Client: The site centres on a helical valine ringed by four binder side chains. The target is a STAS domain-containing protein from Hyphomicrobiales: MPFEVREGVVALKGACTIEEAEALHEAVRDLGDARFDLSGTSYMHTAIVQVILASGGTLAARPAEVDPVLGACLDTLRPA

The starting binder is a nanobody: QVQLVESGGGLVQAGGSLRLACIASGRTSDPRVMAWFRQAPGKEREFVAAISWTIGRTYYGESVKGRFTISRDNAKNTVYLQMNRLKPEDTAVYFCAAIVFDFDEDSPFEMKYFWGQGTQVTVSS

Backbone model:
């Protein structure tokens, strides 16, 4: 299971592939102030990053490893 | 509708330095990330460096880390790539890229890359 939602925190784990993008989008759509913990990820597809950025949420923790351009894009989120 | 113009390329001997500049103009959409890529003949385009516009955090490809520095001048809408201790392996066309999040009516969120025309860097041995 690539992500968990607990008390407004969305924690992503492991390899987050394109196959999880729709489920993530649905899970965060109604949260209003999602806070993303990406520290447990080993990979993130571009679609996952796009869902996170579109949510209007905040970044609680940066990914340990991510494509450099995608990592720079995630830096545009405000810290939680 | 971001236009990117690179400059500063040329011929340089190994061990030398060059400074590339990329001037962004056009629509006022703020790019979230500016980056440099390079492409040598017969090879795929390779990531070189990126800078996040909001916090100025920089990222580098492993082959250039410690030798290249990306920086920005917000007043001039310009991103620079300082290239030191150049090697023949650095020979390539260098491209500036801007990554913009487009709020297209047909797609709720999309990352778009805008590319310059490229500037040739040639490092002779």
């Amino acid at each position: 299971m690539p992500f968990e939602v607990r008390e407004g925190v969305v924690a992503l784990k492991g390899a987050c592939t394109i196959e999880e993008a729709e489920a993530l989008h649905e899970a965060v759509r109604d949260l209003g102030d999602a806070r993303f913990d990406l520290s447990g990820t080993s990979y993130m597809h571009t679609a996952i990053v796009q869902v996170i950025l579109a949510s209007g949420g905040t970044l609680a923790a940066r990914p340990a490893e991510v494509d450099p351009v995608l990592g720079a894009c995630l830096d545009t989120l405000r810290p939680a | 509708q971001v236009q990117l113009v690179e400059s500063g390329g040329g011929l340089v001997q190994a061990g030398g330095s060059l400074r590339l500049a990329c001037i962004a103009s056009g629509r006022t959409s703020d790019p979230r990330v500016m980056a440099w890529f390079r492409q040598a003949p017969g090879k795929e385009r390779e990531f070189v460096a990126a800078i996040s516009w909001t916090i100025g955090r920089t990222y580098y490809g492993e082959s250039v880390k410690g030798r290249f520095t990306i920086s920005r001048d917000n007043a001039k809408n310009t991103v620079y790539l300082q290239m030191n201790r150049l090697k023949p392996e650095d020979t390539a066309v260098y491209f500036c890229a801007a990554i913009v999040f487009d709020f297209d009516e047909d797609s709720p969120f999309e990352m778009k890359y805008f590319w310059g025309q490229g500037t040739q860097v040639t490092v002779s041995s």

Consultant: Nothing here is measured; all structures and effects on binding are a model's predictions. Numbering runs sequentially along each chain, not by an antibody scheme.

Client: In the binder's CDR3, Tyr113 rests on that valine, target Val69. Does mutating Tyr113 to Asp improve affinity?

Consultant: No, predicted affinity drops, and no reliable pose emerges. A short, charged side chain is probably poor cover for valine.

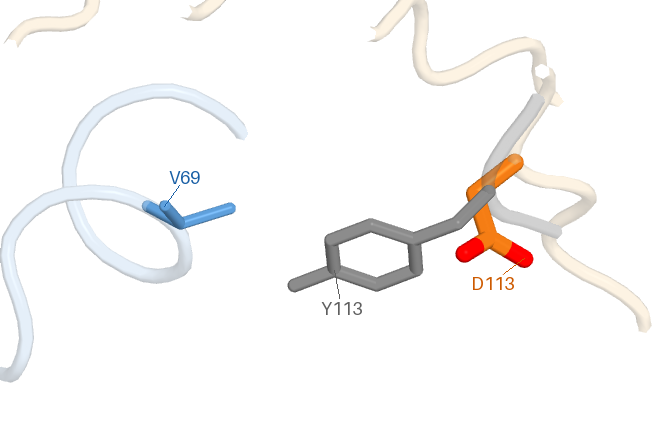
Tyr113 to Asp beside target Val69, with the old side chain gray, the new one orange and target residues blue. Here and below, any dashes link polar atoms that lie close in one sampled model; the text counts only contacts that most of the models share.

Client: Arg57 in CDR2 forms a salt bridge with target Asp75 but also touches the like-charged Arg62. Is Arg57 to Gln a gain or a loss?

Consultant: Seemingly a wash in the model, so Arg57 stays. Glutamine finds no lasting contact, and binder Tyr59 loses target Pro68 and Gly71. Relief from repulsion may offset the losses.

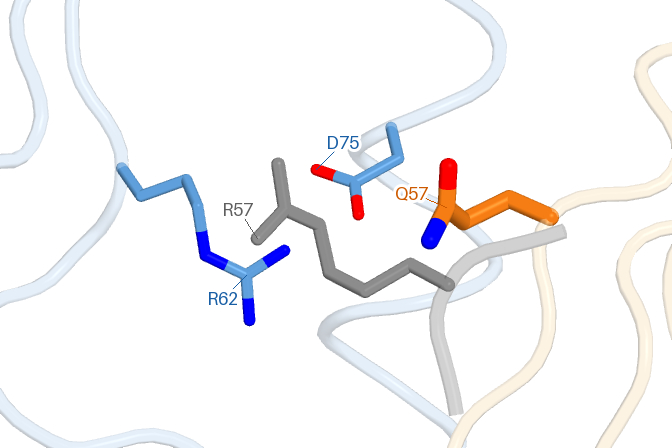
Arg57 to Gln, with target Arg62 and Asp75.

Client: Binder Ser52 touches target Ala72, and Phe101 meets Leu53 and Cys73. Binder Tyr59 lies over Pro68, Gly71 and Ala72, hydrogen-bonding to Arg62, Asp75 and the Gly71 backbone. What do Ser52 to Val, Tyr59 to Ile and Phe101 to Met do together?

Consultant: They impair predicted binding and leave the pose uncertain. Losing tyrosine's hydrogen bonds could contribute, but this round cannot separate the mutations.

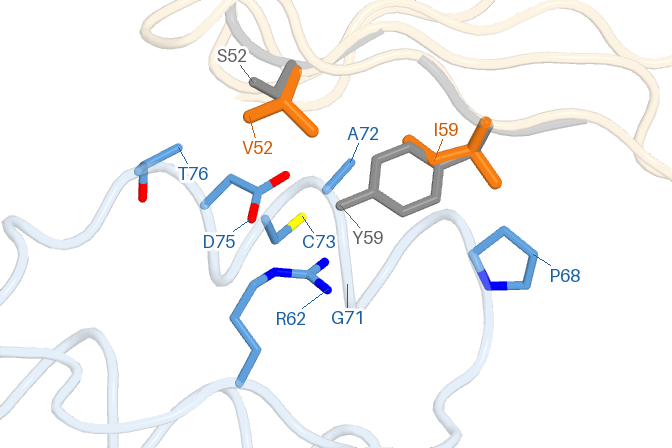
Tyr59 to Ile and Ser52 to Val on the parent's pose, with target Arg62, Ala72 and Asp75.

Client: Ile99 in CDR3 also contacts target Val69. Is the Ile99 to Lys variant a poorer binder than the parent sequence?

Consultant: Yes, it is predicted to be poorer, with no dependable pose. Burying a charge against valine is the likely cost.

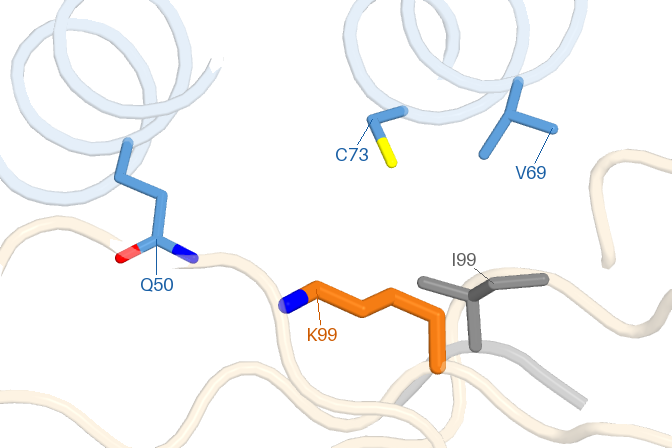
Ile99 to Lys, with target Gln50, Val69 and Cys73.

Client: Does Tyr59 to Asn alone raise, lower or preserve binding, given tyrosine's bonds to target Arg62, Gly71 and Asp75?

Consultant: It lowers computed binding, and the binder cannot be placed with confidence. Asparagine can hydrogen-bond but probably lacks the ring's reach and surface.

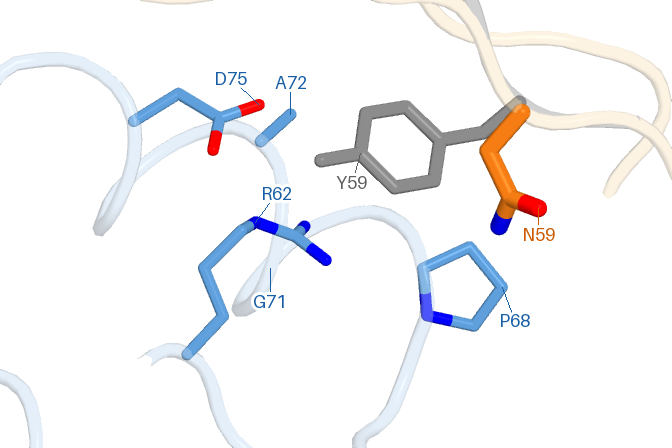
Tyr59 to Asn on the parent's pose, with target Arg62, Gly71 and Asp75.

Client: Binder Val33 touches target Ala72 and Cys73; Phe109 covers Gln50, Leu53 and Ala54; Met111 meets Gln50 and Leu70. Val33 to Ile, Phe109 to Leu and Met111 to Pro: good idea or bad?

Consultant: Bad idea by prediction; binding drops and the pose is unresolved. Proline may distort CDR3, or isoleucine may crowd the target helix.

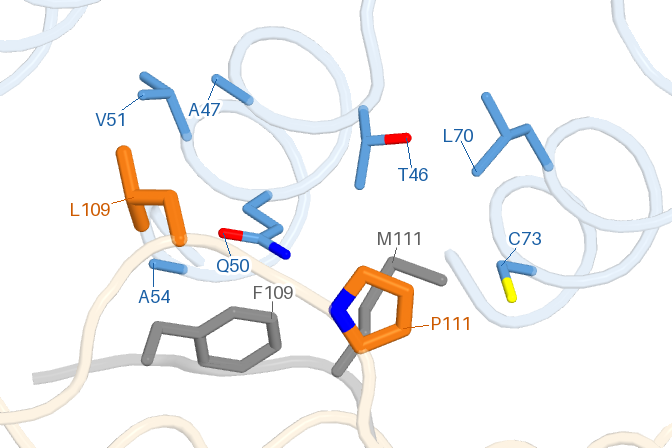
Phe109 to Leu and Met111 to Pro on the parent's pose, with target Gln50, Ala54 and Leu70.

Client: Arg32 in CDR1 leans on target Thr76, next to Val33 on Ala72 and Cys73. Do Arg32 to His, Val33 to Lys and Phe109 to Leu improve affinity?

Consultant: No, modelled affinity drops sharply, without a trustworthy pose. Lysine in a snug nonpolar spot is a suspect, though its effect is not isolated.

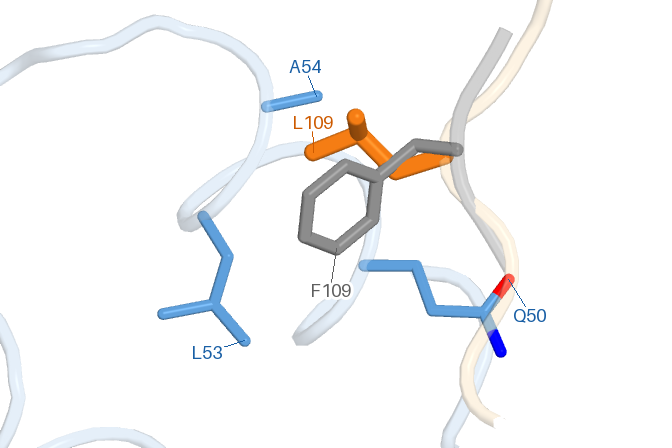
Phe109 to Leu on the parent's pose, with target Gln50, Leu53 and Ala54.

Client: Pro108 in CDR3 has no consistent target contact. Is Pro108 to Arg a gain or a loss?

Consultant: A large predicted gain, and this becomes the parent sequence. Arginine has no stable partner either. Elsewhere, binder Ser52 gains a hydrogen bond to target Asp75, Ile99 reaches Cys73 and Phe101 reaches Thr76, while Met111 leaves Leu70. Direct contacts do not explain the gain; removing proline may let the loop settle differently.

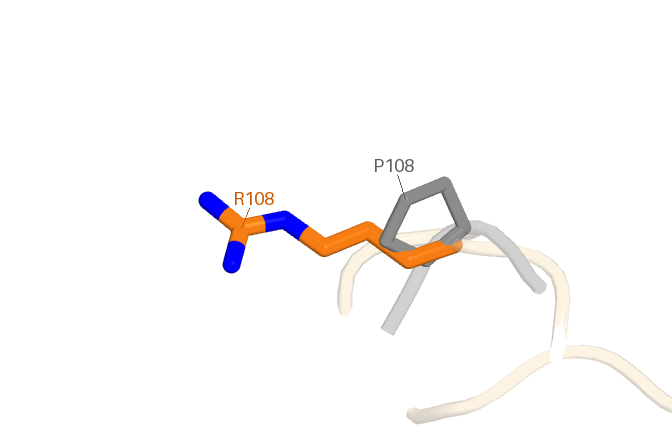
Pro108 to Arg, with no target residue close enough to draw.

Client: Explain what Phe109 to Leu does alone, where the ring covers target Gln50, Leu53 and Ala54.

Consultant: It leaves expected binding about unchanged and is not kept. Leucine holds Leu53 and Ala54, and its backbone bonds to Gln50. Other contacts come and go, with binder Arg108 gaining a salt bridge to target Glu22 and Ser52 losing its Asp75 bond. The ring appears dispensable.

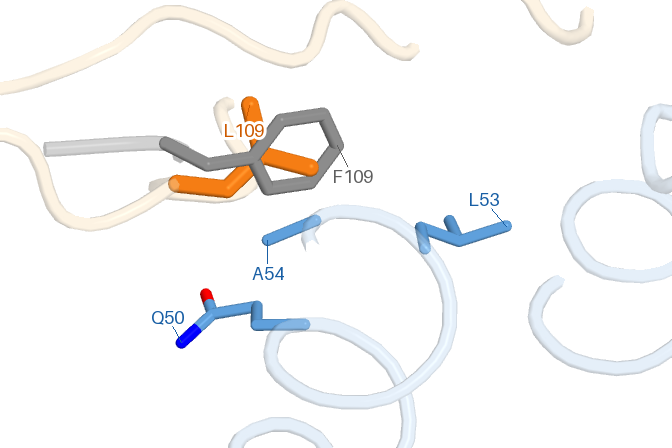
Phe109 to Leu, with target Gln50, Leu53 and Ala54.

Client: Ala35 in CDR1 only grazes target Val69. Does Ala35 to Tyr make a poorer binder?

Consultant: Yes, poorer in the model. Tyrosine contacts Val69 and bonds to its backbone, but binder Phe37 loses Val69, and Ser52 loses Ala72 and Asp75. The added bulk seems to displace useful contacts.

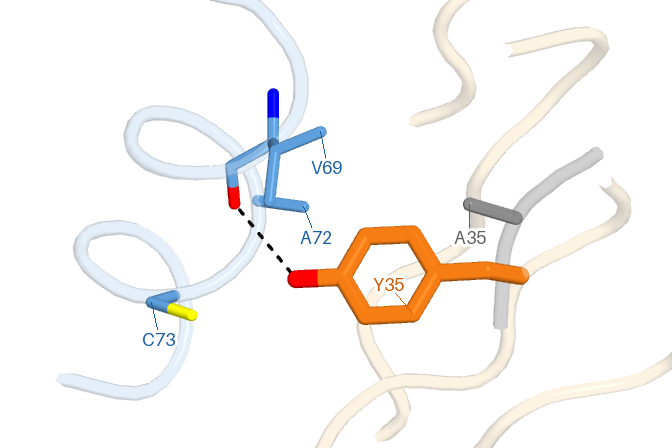
Ala35 to Tyr, with target Val69, Ala72 and Cys73.

Client: Binder Val33 sits against target Ala72 and Cys73. Does Val33 to Leu raise, lower or preserve binding?

Consultant: It lowers predicted binding. Leucine trades Cys73 for Val69, and binder Ser52 again loses Ala72 and Asp75. The longer side chain may push the helix away from CDR2.

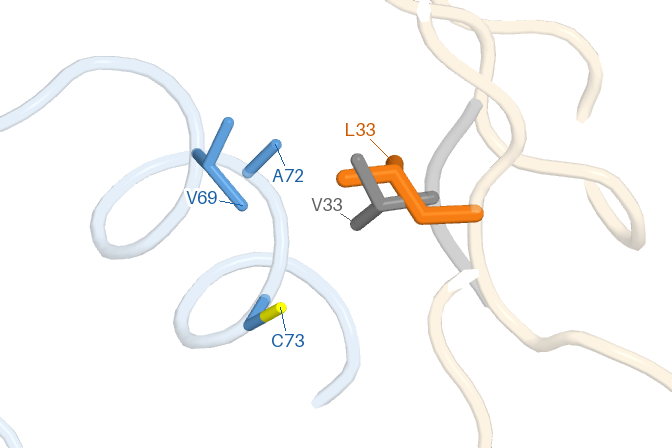
Val33 to Leu, with target Val69, Ala72 and Cys73.

Client: Binder Met111 now touches target Val49, Gln50, Leu53 and Cys73, with a backbone hydrogen bond to Gln50. Met111 to Ile: good idea or bad?

Consultant: Good idea; computed affinity rises, and the mutation joins the parent sequence. Isoleucine keeps all of those except Val49, while binder Ile99 loses Cys73. Added contact is not the explanation; perhaps a stiffer side chain costs less to hold in place.

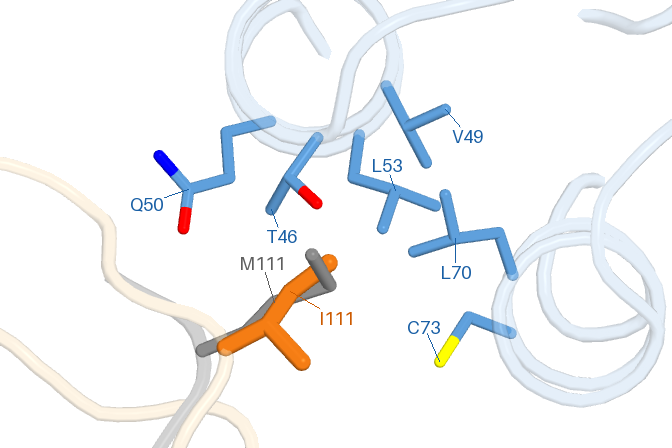
Met111 to Ile, with target Val49, Gln50, Leu53 and Cys73.

Client: Phe101 in CDR3 spans target Leu53, Cys73 and Thr76. Does Phe101 to Val improve affinity?

Consultant: No, predicted affinity falls steeply. Valine reaches only Leu53, which binder Ile111 no longer touches. The large ring probably fills the space between two target helices.

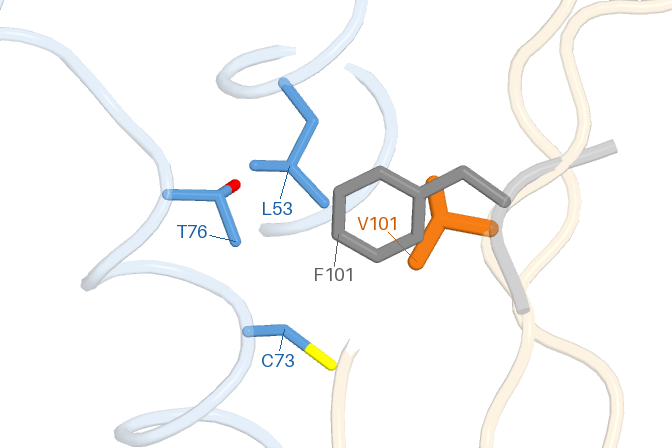
Phe101 to Val, with target Leu53, Cys73 and Thr76.

Client: Binder Phe109 still covers target Gln50, Leu53 and Ala54. Is Phe109 to Tyr a gain or a loss?

Consultant: Seemingly a loss, as modelled. Tyrosine makes the same contacts as leucine, and binder Arg108 again pairs with target Glu22, so contacts do not explain it. The hydroxyl may be awkward to accommodate.

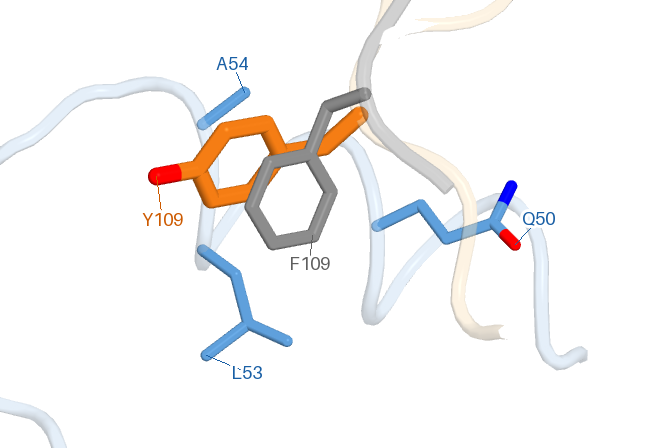
Phe109 to Tyr, with target Gln50, Leu53 and Ala54.

Client: Binder Arg32 now just brushes target Thr76, and Glu110 skims Gln50, beside the patch under Phe109. What do Arg32 to Lys, Phe109 to Leu and Glu110 to Thr do?

Consultant: They enhance predicted binding, and all enter the parent sequence. Lys32 settles against Thr76, Leu109 covers the same patch, and Thr110 still only skims Gln50. Binder Arg108 pairs with target Glu22 and rests on His25. Leucine alone was neutral earlier, so the other mutations or the combination may be responsible.

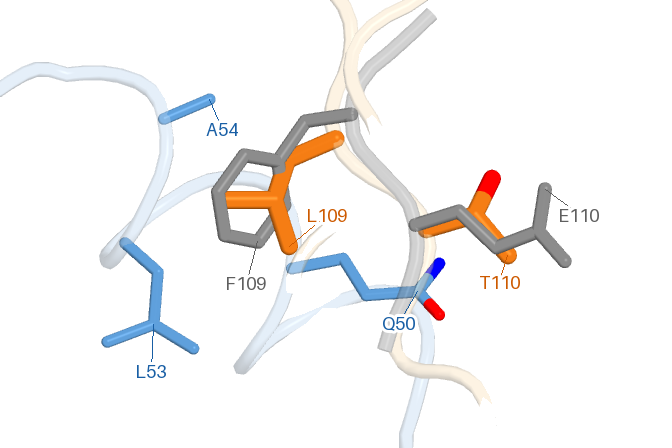
Phe109 to Leu and Glu110 to Thr, with target Gln50, Leu53 and Ala54.

Client: Binder Tyr59 retains its packing and its bonds to target Arg62, Gly71 and Asp75. Is the Tyr59 to Leu variant poorer than the parent sequence?

Consultant: Yes, far poorer by prediction, with no convincing pose. Since polar asparagine also loses, this spot probably needs ring and hydroxyl together.

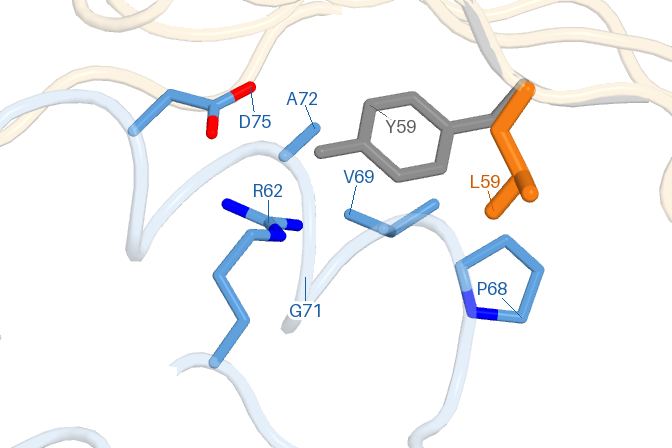
Tyr59 to Leu on the parent's pose, with target Arg62, Pro68, Gly71 and Asp75.

Client: Which design comes out best?

Consultant: The one carrying Arg32 to Lys, Pro108 to Arg, Phe109 to Leu, Glu110 to Thr and Met111 to Ile, predicted to bind far better than the start and in a confident pose: QVQLVESGGGLVQAGGSLRLACIASGRTSDPKVMAWFRQAPGKEREFVAAISWTIGRTYYGESVKGRFTISRDNAKNTVYLQMNRLKPEDTAVYFCAAIVFDFDEDSRLTIKYFWGQGTQVTVSS

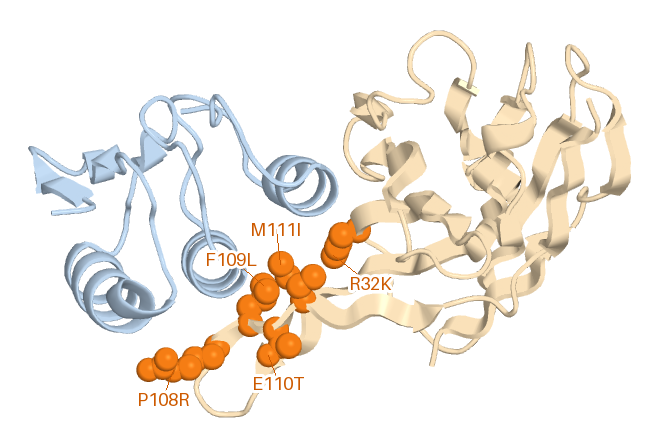
The final complex, with the target pale blue, the binder pale orange and mutated side chains as orange spheres.

Client: What does this target want from a binder?

Consultant: The predictions favor nonpolar cover for target Val69, supplied by binder Phe37, Phe47, Ile99 and Tyr113. They favor Tyr59 bonding to target Arg62 and Asp75, and the large ring of Phe101 across Leu53, Cys73 and Thr76. Further along CDR3, they prefer arginine over proline at 108, leucine or phenylalanine over tyrosine at 109, and isoleucine at 111. Binder position 57 tolerates glutamine. They disfavor charge beside Val69, extra bulk at binder positions 33 and 35, and smaller side chains at 59 and 101.